The target is human retinol-binding protein 1, which carries vitamin A inside cells.

Target sequence: MPVDFTGYWKMLVNENFEEYLRALDVNVALRKIANLLKPDKEIVQDGDHMIIRTLSTFRNYIMDFQVGKEFEEDLTGIDDRKCMTTVSWDGDKLQCVQKGEKEGRGWTQWIEGDELHLEMRVEGVVCKQVFKKVQ

The site combines a largely hydrophobic helix (V28, A29, L30, K32, I33, A34, L36), loop residues L37, K38, T57, F58 and T76 to I78, and strand residues S56 and R59.

The binder is a nanobody that starts as: EVQLVESGGGLVQPGGSLTLSCAASGSIFSKYILAWYRQAPGKKRELVAGINSEGNAVYMDSVKGRFTISRDNAKNSVYLQMNSLRAEDTAVYYCAAIRLTSKGFTQYWGQGTLVTVSS

The predicted pose of the binder on its target:
């Protein structure tokens, strides 16, 4: 059976997020406040079409894309950059490359049991997030 | 529609301690990130500490280890315990409640309470 990310996911772990944001030039006060956010993820997967909603008191961030097809990603409300972004399959994992000003920007997402794992990267800095499936 | 009232400021000697309190009125206290900011004369208002609805806290490096933020959702209150106070902690301290809207980051502020650290 193909991997299906569809579900509502609540955050359990958010490691090194402040340093990830620092690598994106987010100021210290905003990094501290953002590190208090515990966003949920809502994912709808329909073949190669994915909608990933990151739901927080800060801002809802929505990715709506076709796997394998490059799109312009607007990161307003995060670090206020635009990237040329491609998401592709690597086995059972989603791999994302966010081409733009910052080097090595991207993420990897996969499932382990009822946990959604997300590794975010930028300029050698790694942030690890883990979510638990609810419903 | 959140109203915030700070109290507990005053004059204290270096090395001393104070507890600041902030009482919130209005709706939805438990859904906000609560924070303390301060503004020294001639300086920009700066974050001191913040706390989320689950009690997780963050601190600026200048106060970490000396200050403790806490919240009591049943009493709609947030507190700042300030220990080992220094002259550079002299400022007006503001309680803030932080709400996100679709267009950005919105903060509600109290009126402030003055803390003076002096011999």

Numbering runs sequentially along each chain rather than following an antibody scheme. Every structure and outcome here is computed, with nothing measured in a lab. Each candidate is built from and compared with the baseline, the best design so far.

## Candidate 1: N56S

Does N56S help, hurt or make no difference? Prediction: no real difference.

Asparagine and serine at this CDR2 position both only graze target L36 and K38, so little seems to be at stake.

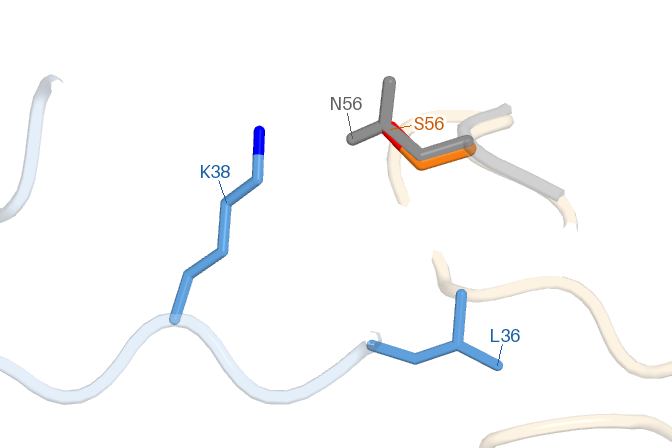
N56S beside target L36 and K38, with the old side chain gray, the new one orange and target residues blue. Dashes in these pictures mark polar contacts in a single prediction; the text goes by what most predictions agree on, which may be fewer bonds.

## Candidate 2: L100Y

True or false: L100Y boosts affinity? Prediction: true, slightly.

In CDR3, leucine rests against target T57. With tyrosine the pose shifts: it lies against target L37 and R59, pairs backbones with R59 and hydrogen-bonds to the G77 backbone. A ring with a polar tip plausibly suits this mixed surface. L100Y enters the baseline.

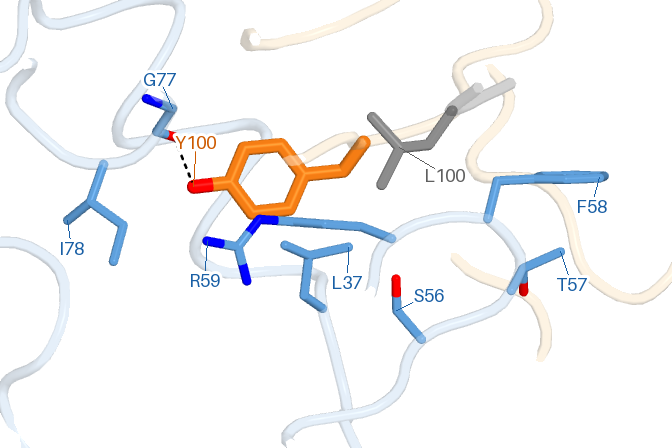
L100Y among target L37, T57, R59 and G77.

## Candidate 3: S53G

Does S53G make the nanobody bind better? Prediction: no, binding stays about the same.

Neither residue at this CDR2 position keeps in contact with the target, and the serine side chain appears dispensable.

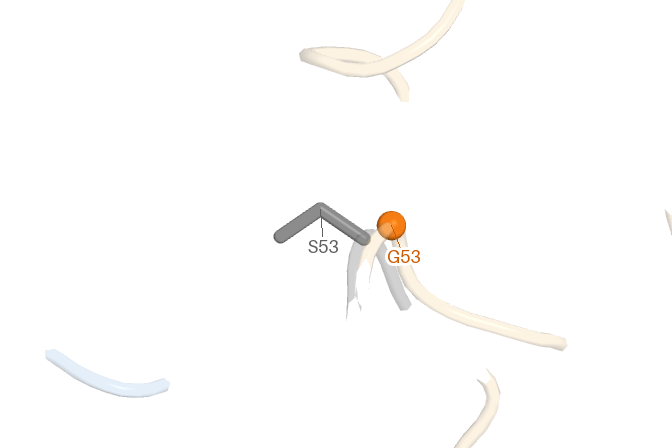
S53G, with no target residue close enough to draw.

## Candidate 4: Y59Q

Is binding stronger or weaker with Y59Q? Prediction: weaker.

Both CDR2 residues merely brush target K32. Binder Y100 loses its packing against target R59, hinting at an indirect effect, but the local contacts offer no explanation.

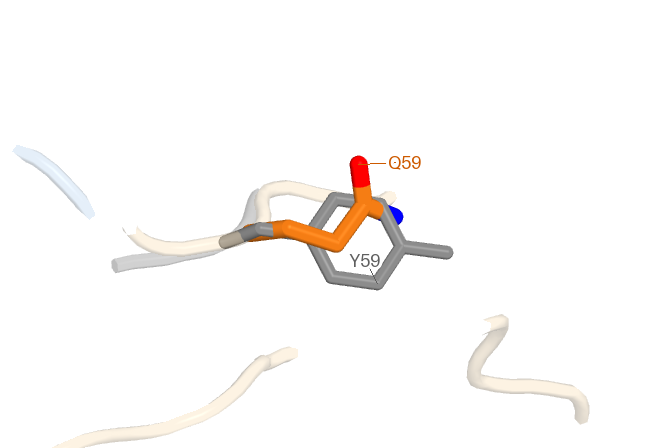
Y59Q, with no target residue in view.

## Candidate 5: K31L

How would you rate K31L: helpful, harmful or neutral? Prediction: neutral.

This CDR1 lysine touches target T57 and hydrogen-bonds to it through its own backbone. Leucine loses the bond but touches both target T57 and F58, perhaps an even trade.

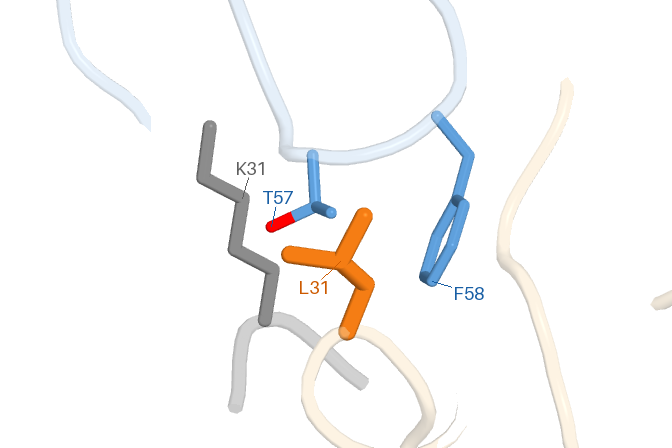
K31L beside target T57 and F58.

## Candidate 6: R99L

True or false: R99L raises affinity? Prediction: false, it stays level.

Both CDR3 side chains lean on target F58, which suggests that this contact needs hydrocarbon surface more than positive charge.

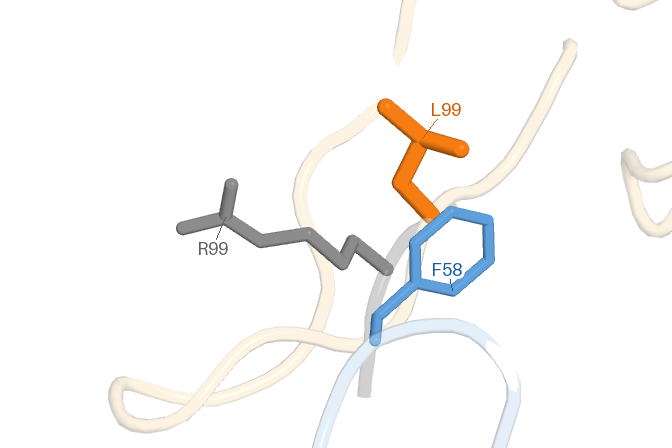
R99L beside target F58.

## Candidate 7: I28D/K31L/N56S/A57P

Does I28D/K31L/N56S/A57P improve binding? Prediction: no, it binds worse.

Binder L31 loses the hydrogen bond to target T57 and here only skims T57 and F58. Binder position 28 stays off the target, while 56 and 57 graze target L36. Binder I33 and Y100 both lose packing against target L37, a possible cause that cannot be pinned on one replacement.

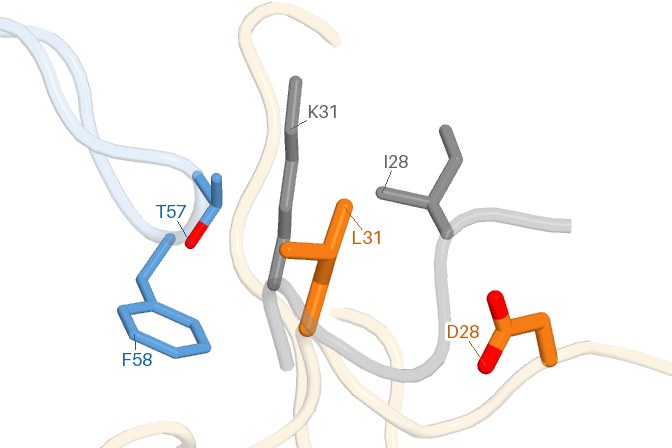
K31L and I28D, with target T57 and F58.

## Candidate 8: Y100F

Which word fits binding after Y100F, stronger or weaker? Prediction: weaker.

Phenylalanine is tyrosine without the hydroxyl. Its ring meets target I33 and L37, but the hydrogen bonds to target G77 and R59 disappear. Hydrophobic contact alone seems insufficient here.

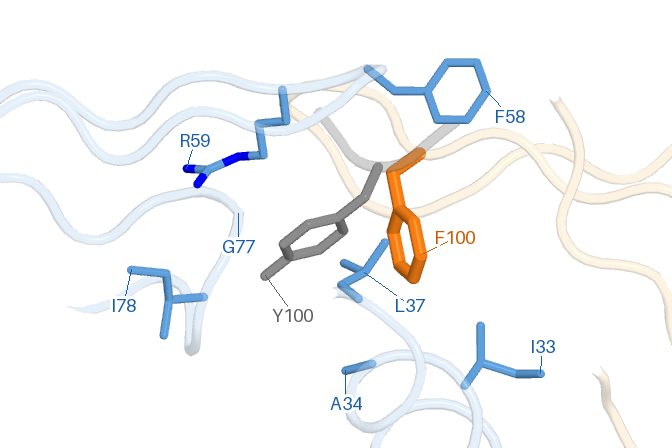
Y100F among target I33, L37, R59 and G77.

## Candidate 9: Y32G/A57M/R99F/K103N

Does Y32G/A57M/R99F/K103N help, hurt or change nothing? Prediction: it hurts badly.

Binder position 99 still meets target F58, and the other three remain at the fringe. Elsewhere, binder F105 leaves target I33, and binder K64 nears the like-charged target K32. Glycine may also loosen CDR1, but the individual effects cannot be separated.

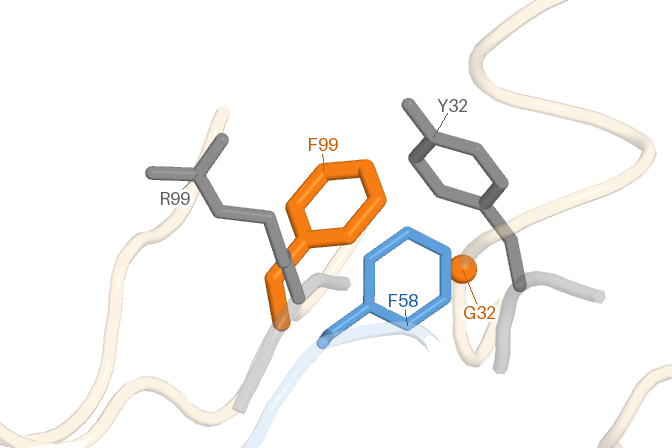
R99F and Y32G near target F58.

## Candidate 10: I28F

True or false: I28F increases affinity? Prediction: false, it holds about steady.

Neither CDR1 side chain makes lasting contact. The pose shifts, with binder Y100 gaining target S56 and T57 while binder R99 loses target F58, changes that may cancel.

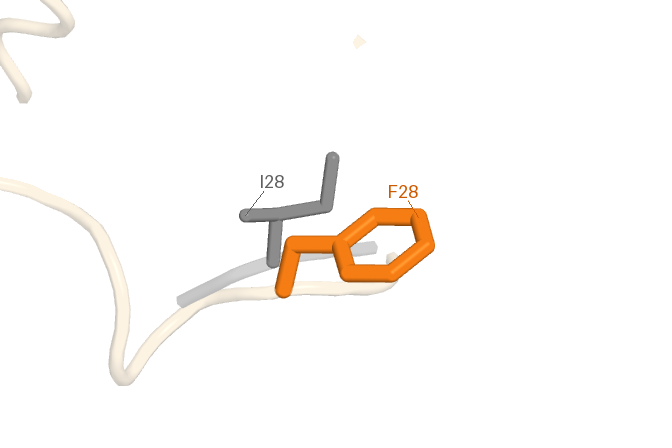
I28F, with the old binder laid onto the new pose and no target residue nearby.

## Candidate 11: I28D/N56D/A57T/Y100R

Does I28D/N56D/A57T/Y100R give better binding? Prediction: no, about the same.

Binder D56 gains a salt bridge to target K38, while positions 28 and 57 still have little or no contact. Binder R100 loses target L37 and sits near the positive R59, yet keeps the hydrogen bond to target G77. That bond and the salt bridge may cushion the losses.

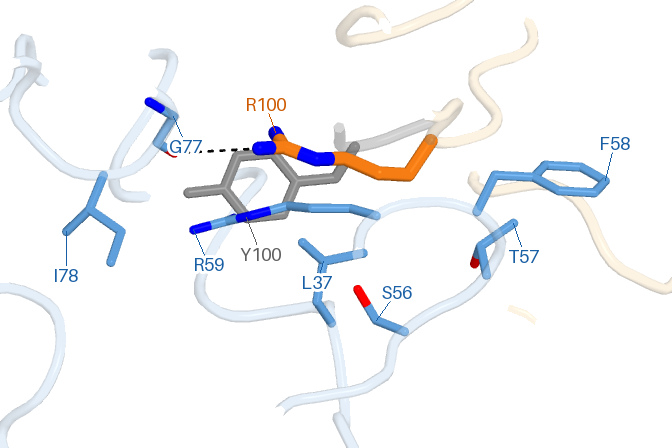
Y100R among target T57, F58, R59 and G77.

## Candidate 12: K103G

Does K103G leave binding stronger or weaker? Prediction: weaker.

The lysine only brushes target T76, and glycine has no lasting contact. However, binder K31, I33 and R99 lose contacts with target T57, L37 and F58, respectively. A more flexible CDR3 might unsettle the wider interface.

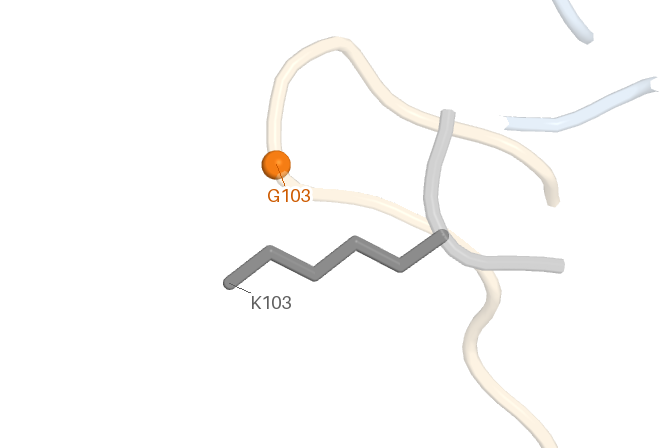
K103G, with the old binder laid onto the new pose and no target residue drawn.

## Candidate 13: I33Y

Is I33Y helpful, harmful or neutral? Prediction: very harmful.

The binder's I33, in CDR1, nestles against the target's I33, L36 and L37. With tyrosine, the nanobody cannot be placed reliably, so its new contacts are unknown. The ring may be too large for this hydrophobic patch.

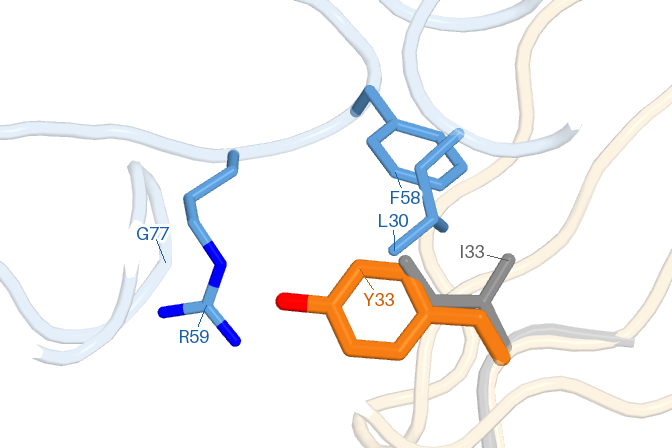
I33Y with target L30, F58, R59 and G77, the old binder laid onto the new pose.

## Candidate 14: K31L/L34M/N56S/R99I

True or false: K31L/L34M/N56S/R99I boosts affinity? Prediction: true, affinity goes up.

Binder L31 trades its hydrogen bond for contact with target F58, which I99 touches as arginine does. Binder M34 stays off the target and S56 remains peripheral. Binder Y100 gains a hydrogen bond to target R59, and F105 reaches target L37.

Nonpolar side chains around target F58 make chemical sense, but K31L and N56S are each predicted neutral alone, and no single replacement can take the credit. All four join the baseline.

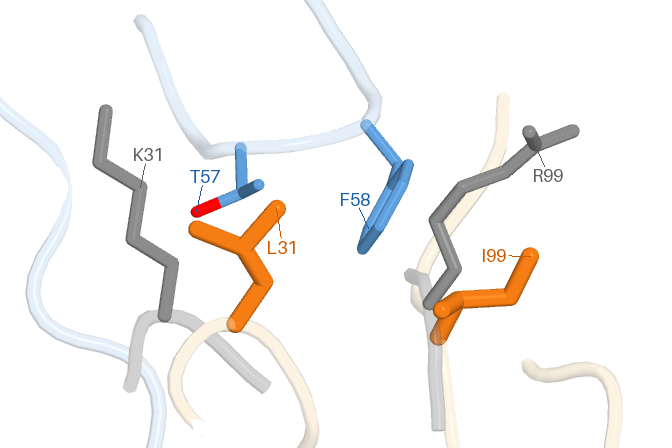
K31L and R99I beside target T57 and F58.

## Candidate 15: Y100L

Does Y100L make the nanobody bind better? Prediction: no, far worse.

Leucine settles along target T57, F58 and R59, giving up L37 and the G77 hydrogen bond, while binder L31 loses its packing. Tyrosine and arginine make that bond and leucine and phenylalanine do not, which suggests it matters.

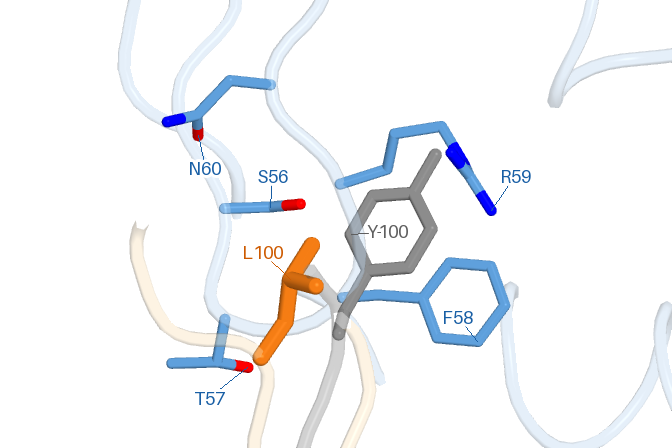
Y100L near target T57, F58 and R59, the old binder laid onto the new pose.

## Candidate 16: Q107N

Stronger or weaker: which describes binding with Q107N? Prediction: stronger.

This CDR3 side chain shortens by one carbon. Neither version holds a contact with the target, so the contacts leave the gain unexplained. Q107N is carried forward.

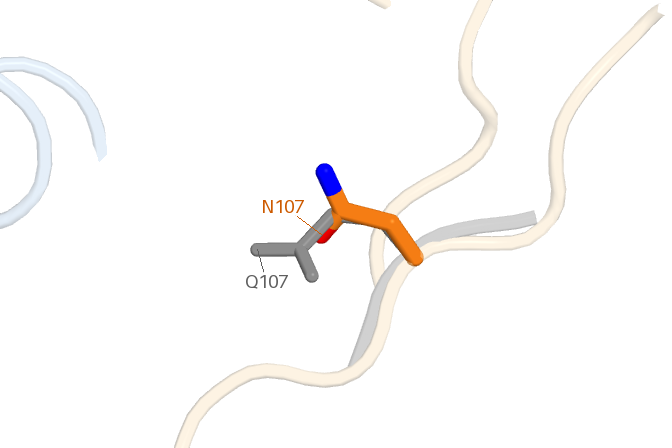
Q107N, with no target residue close enough to show.

## Candidate 17: F105I

Does F105I help, hurt or have no effect? Prediction: it hurts greatly.

The CDR3 phenylalanine spans target L30, I33, A34 and L37, whereas isoleucine reaches only L30. Binder L31 and I33 also lose contacts. The broad ring apparently covers the helix in a way the smaller, branched side chain cannot.

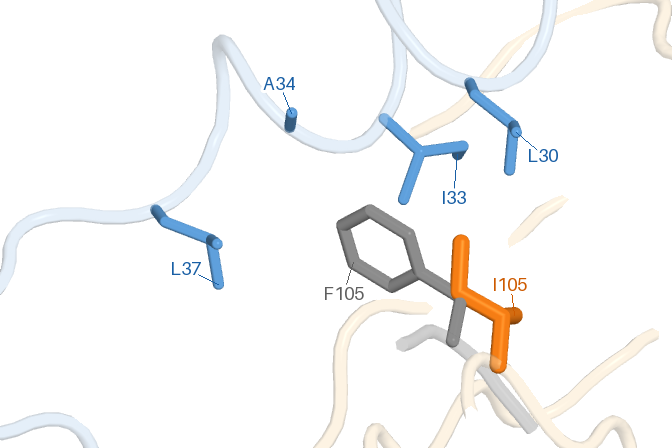
F105I beside target L30, I33, A34 and L37.

## Candidate 18: I28D/S53G/A57P/T106Q

True or false: I28D/S53G/A57P/T106Q lifts affinity? Prediction: false, it stays level.

Binder positions 28, 53 and 106 have no lasting target contact, and proline at 57 grazes target L36 as alanine does. Their marginal placement probably explains the tolerance. The baseline stands.

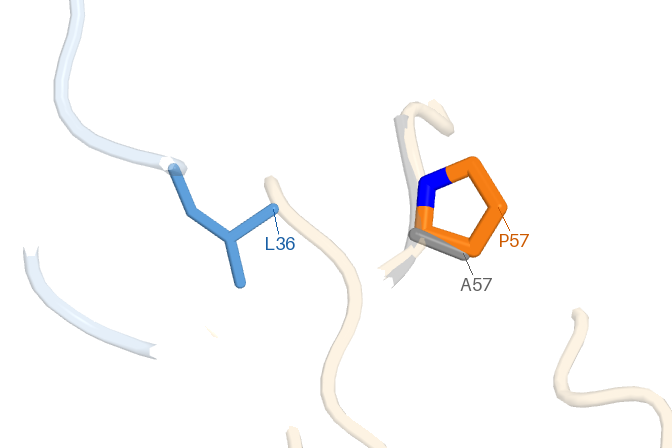
A57P beside target L36.

## The resulting design

Candidate 16 is best overall. It carries K31L/L34M/N56S/R99I/L100Y/Q107N, has a confidently modelled interface and is predicted to bind far better than the start.

Its sequence: EVQLVESGGGLVQPGGSLTLSCAASGSIFSLYIMAWYRQAPGKKRELVAGINSEGSAVYMDSVKGRFTISRDNAKNSVYLQMNSLRAEDTAVYYCAAIIYTSKGFTNYWGQGTLVTVSS

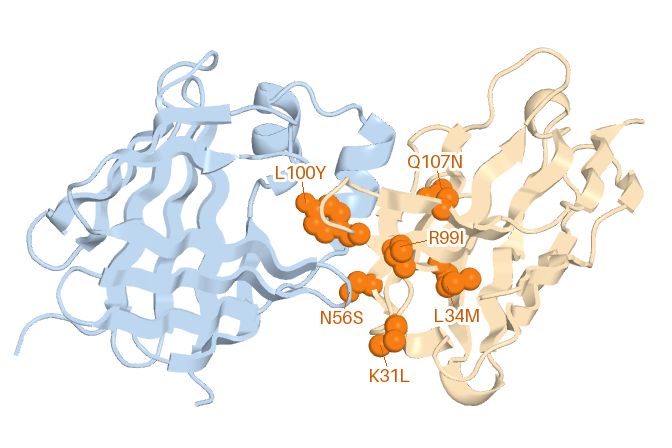
The final complex, with the target pale blue, the binder pale orange and side chains that differ from the start as orange spheres.

## What does this target want?

The predictions favor hydrophobic cover for the target's helix and adjoining L37, with a compact isoleucine at binder position 33 and a broad phenylalanine at 105. Binder L47, V58, M60 and I98 extend that cover, and N52 hydrogen-bonds to the target L36 backbone, though none of these five is varied.

At binder position 100 they favor tyrosine, which both touches target L37 and hydrogen-bonds to the G77 backbone. Aliphatic side chains at binder 31 and 99 suit target F58, with a gain seen only in combination with other replacements. Asparagine is preferred at 107 for unclear reasons.

The predictions argue against tyrosine at binder 33, isoleucine at 105 and purely nonpolar residues at 100. They also disfavor Y59Q and K103G, so even a residue that hardly meets the target may be worth keeping.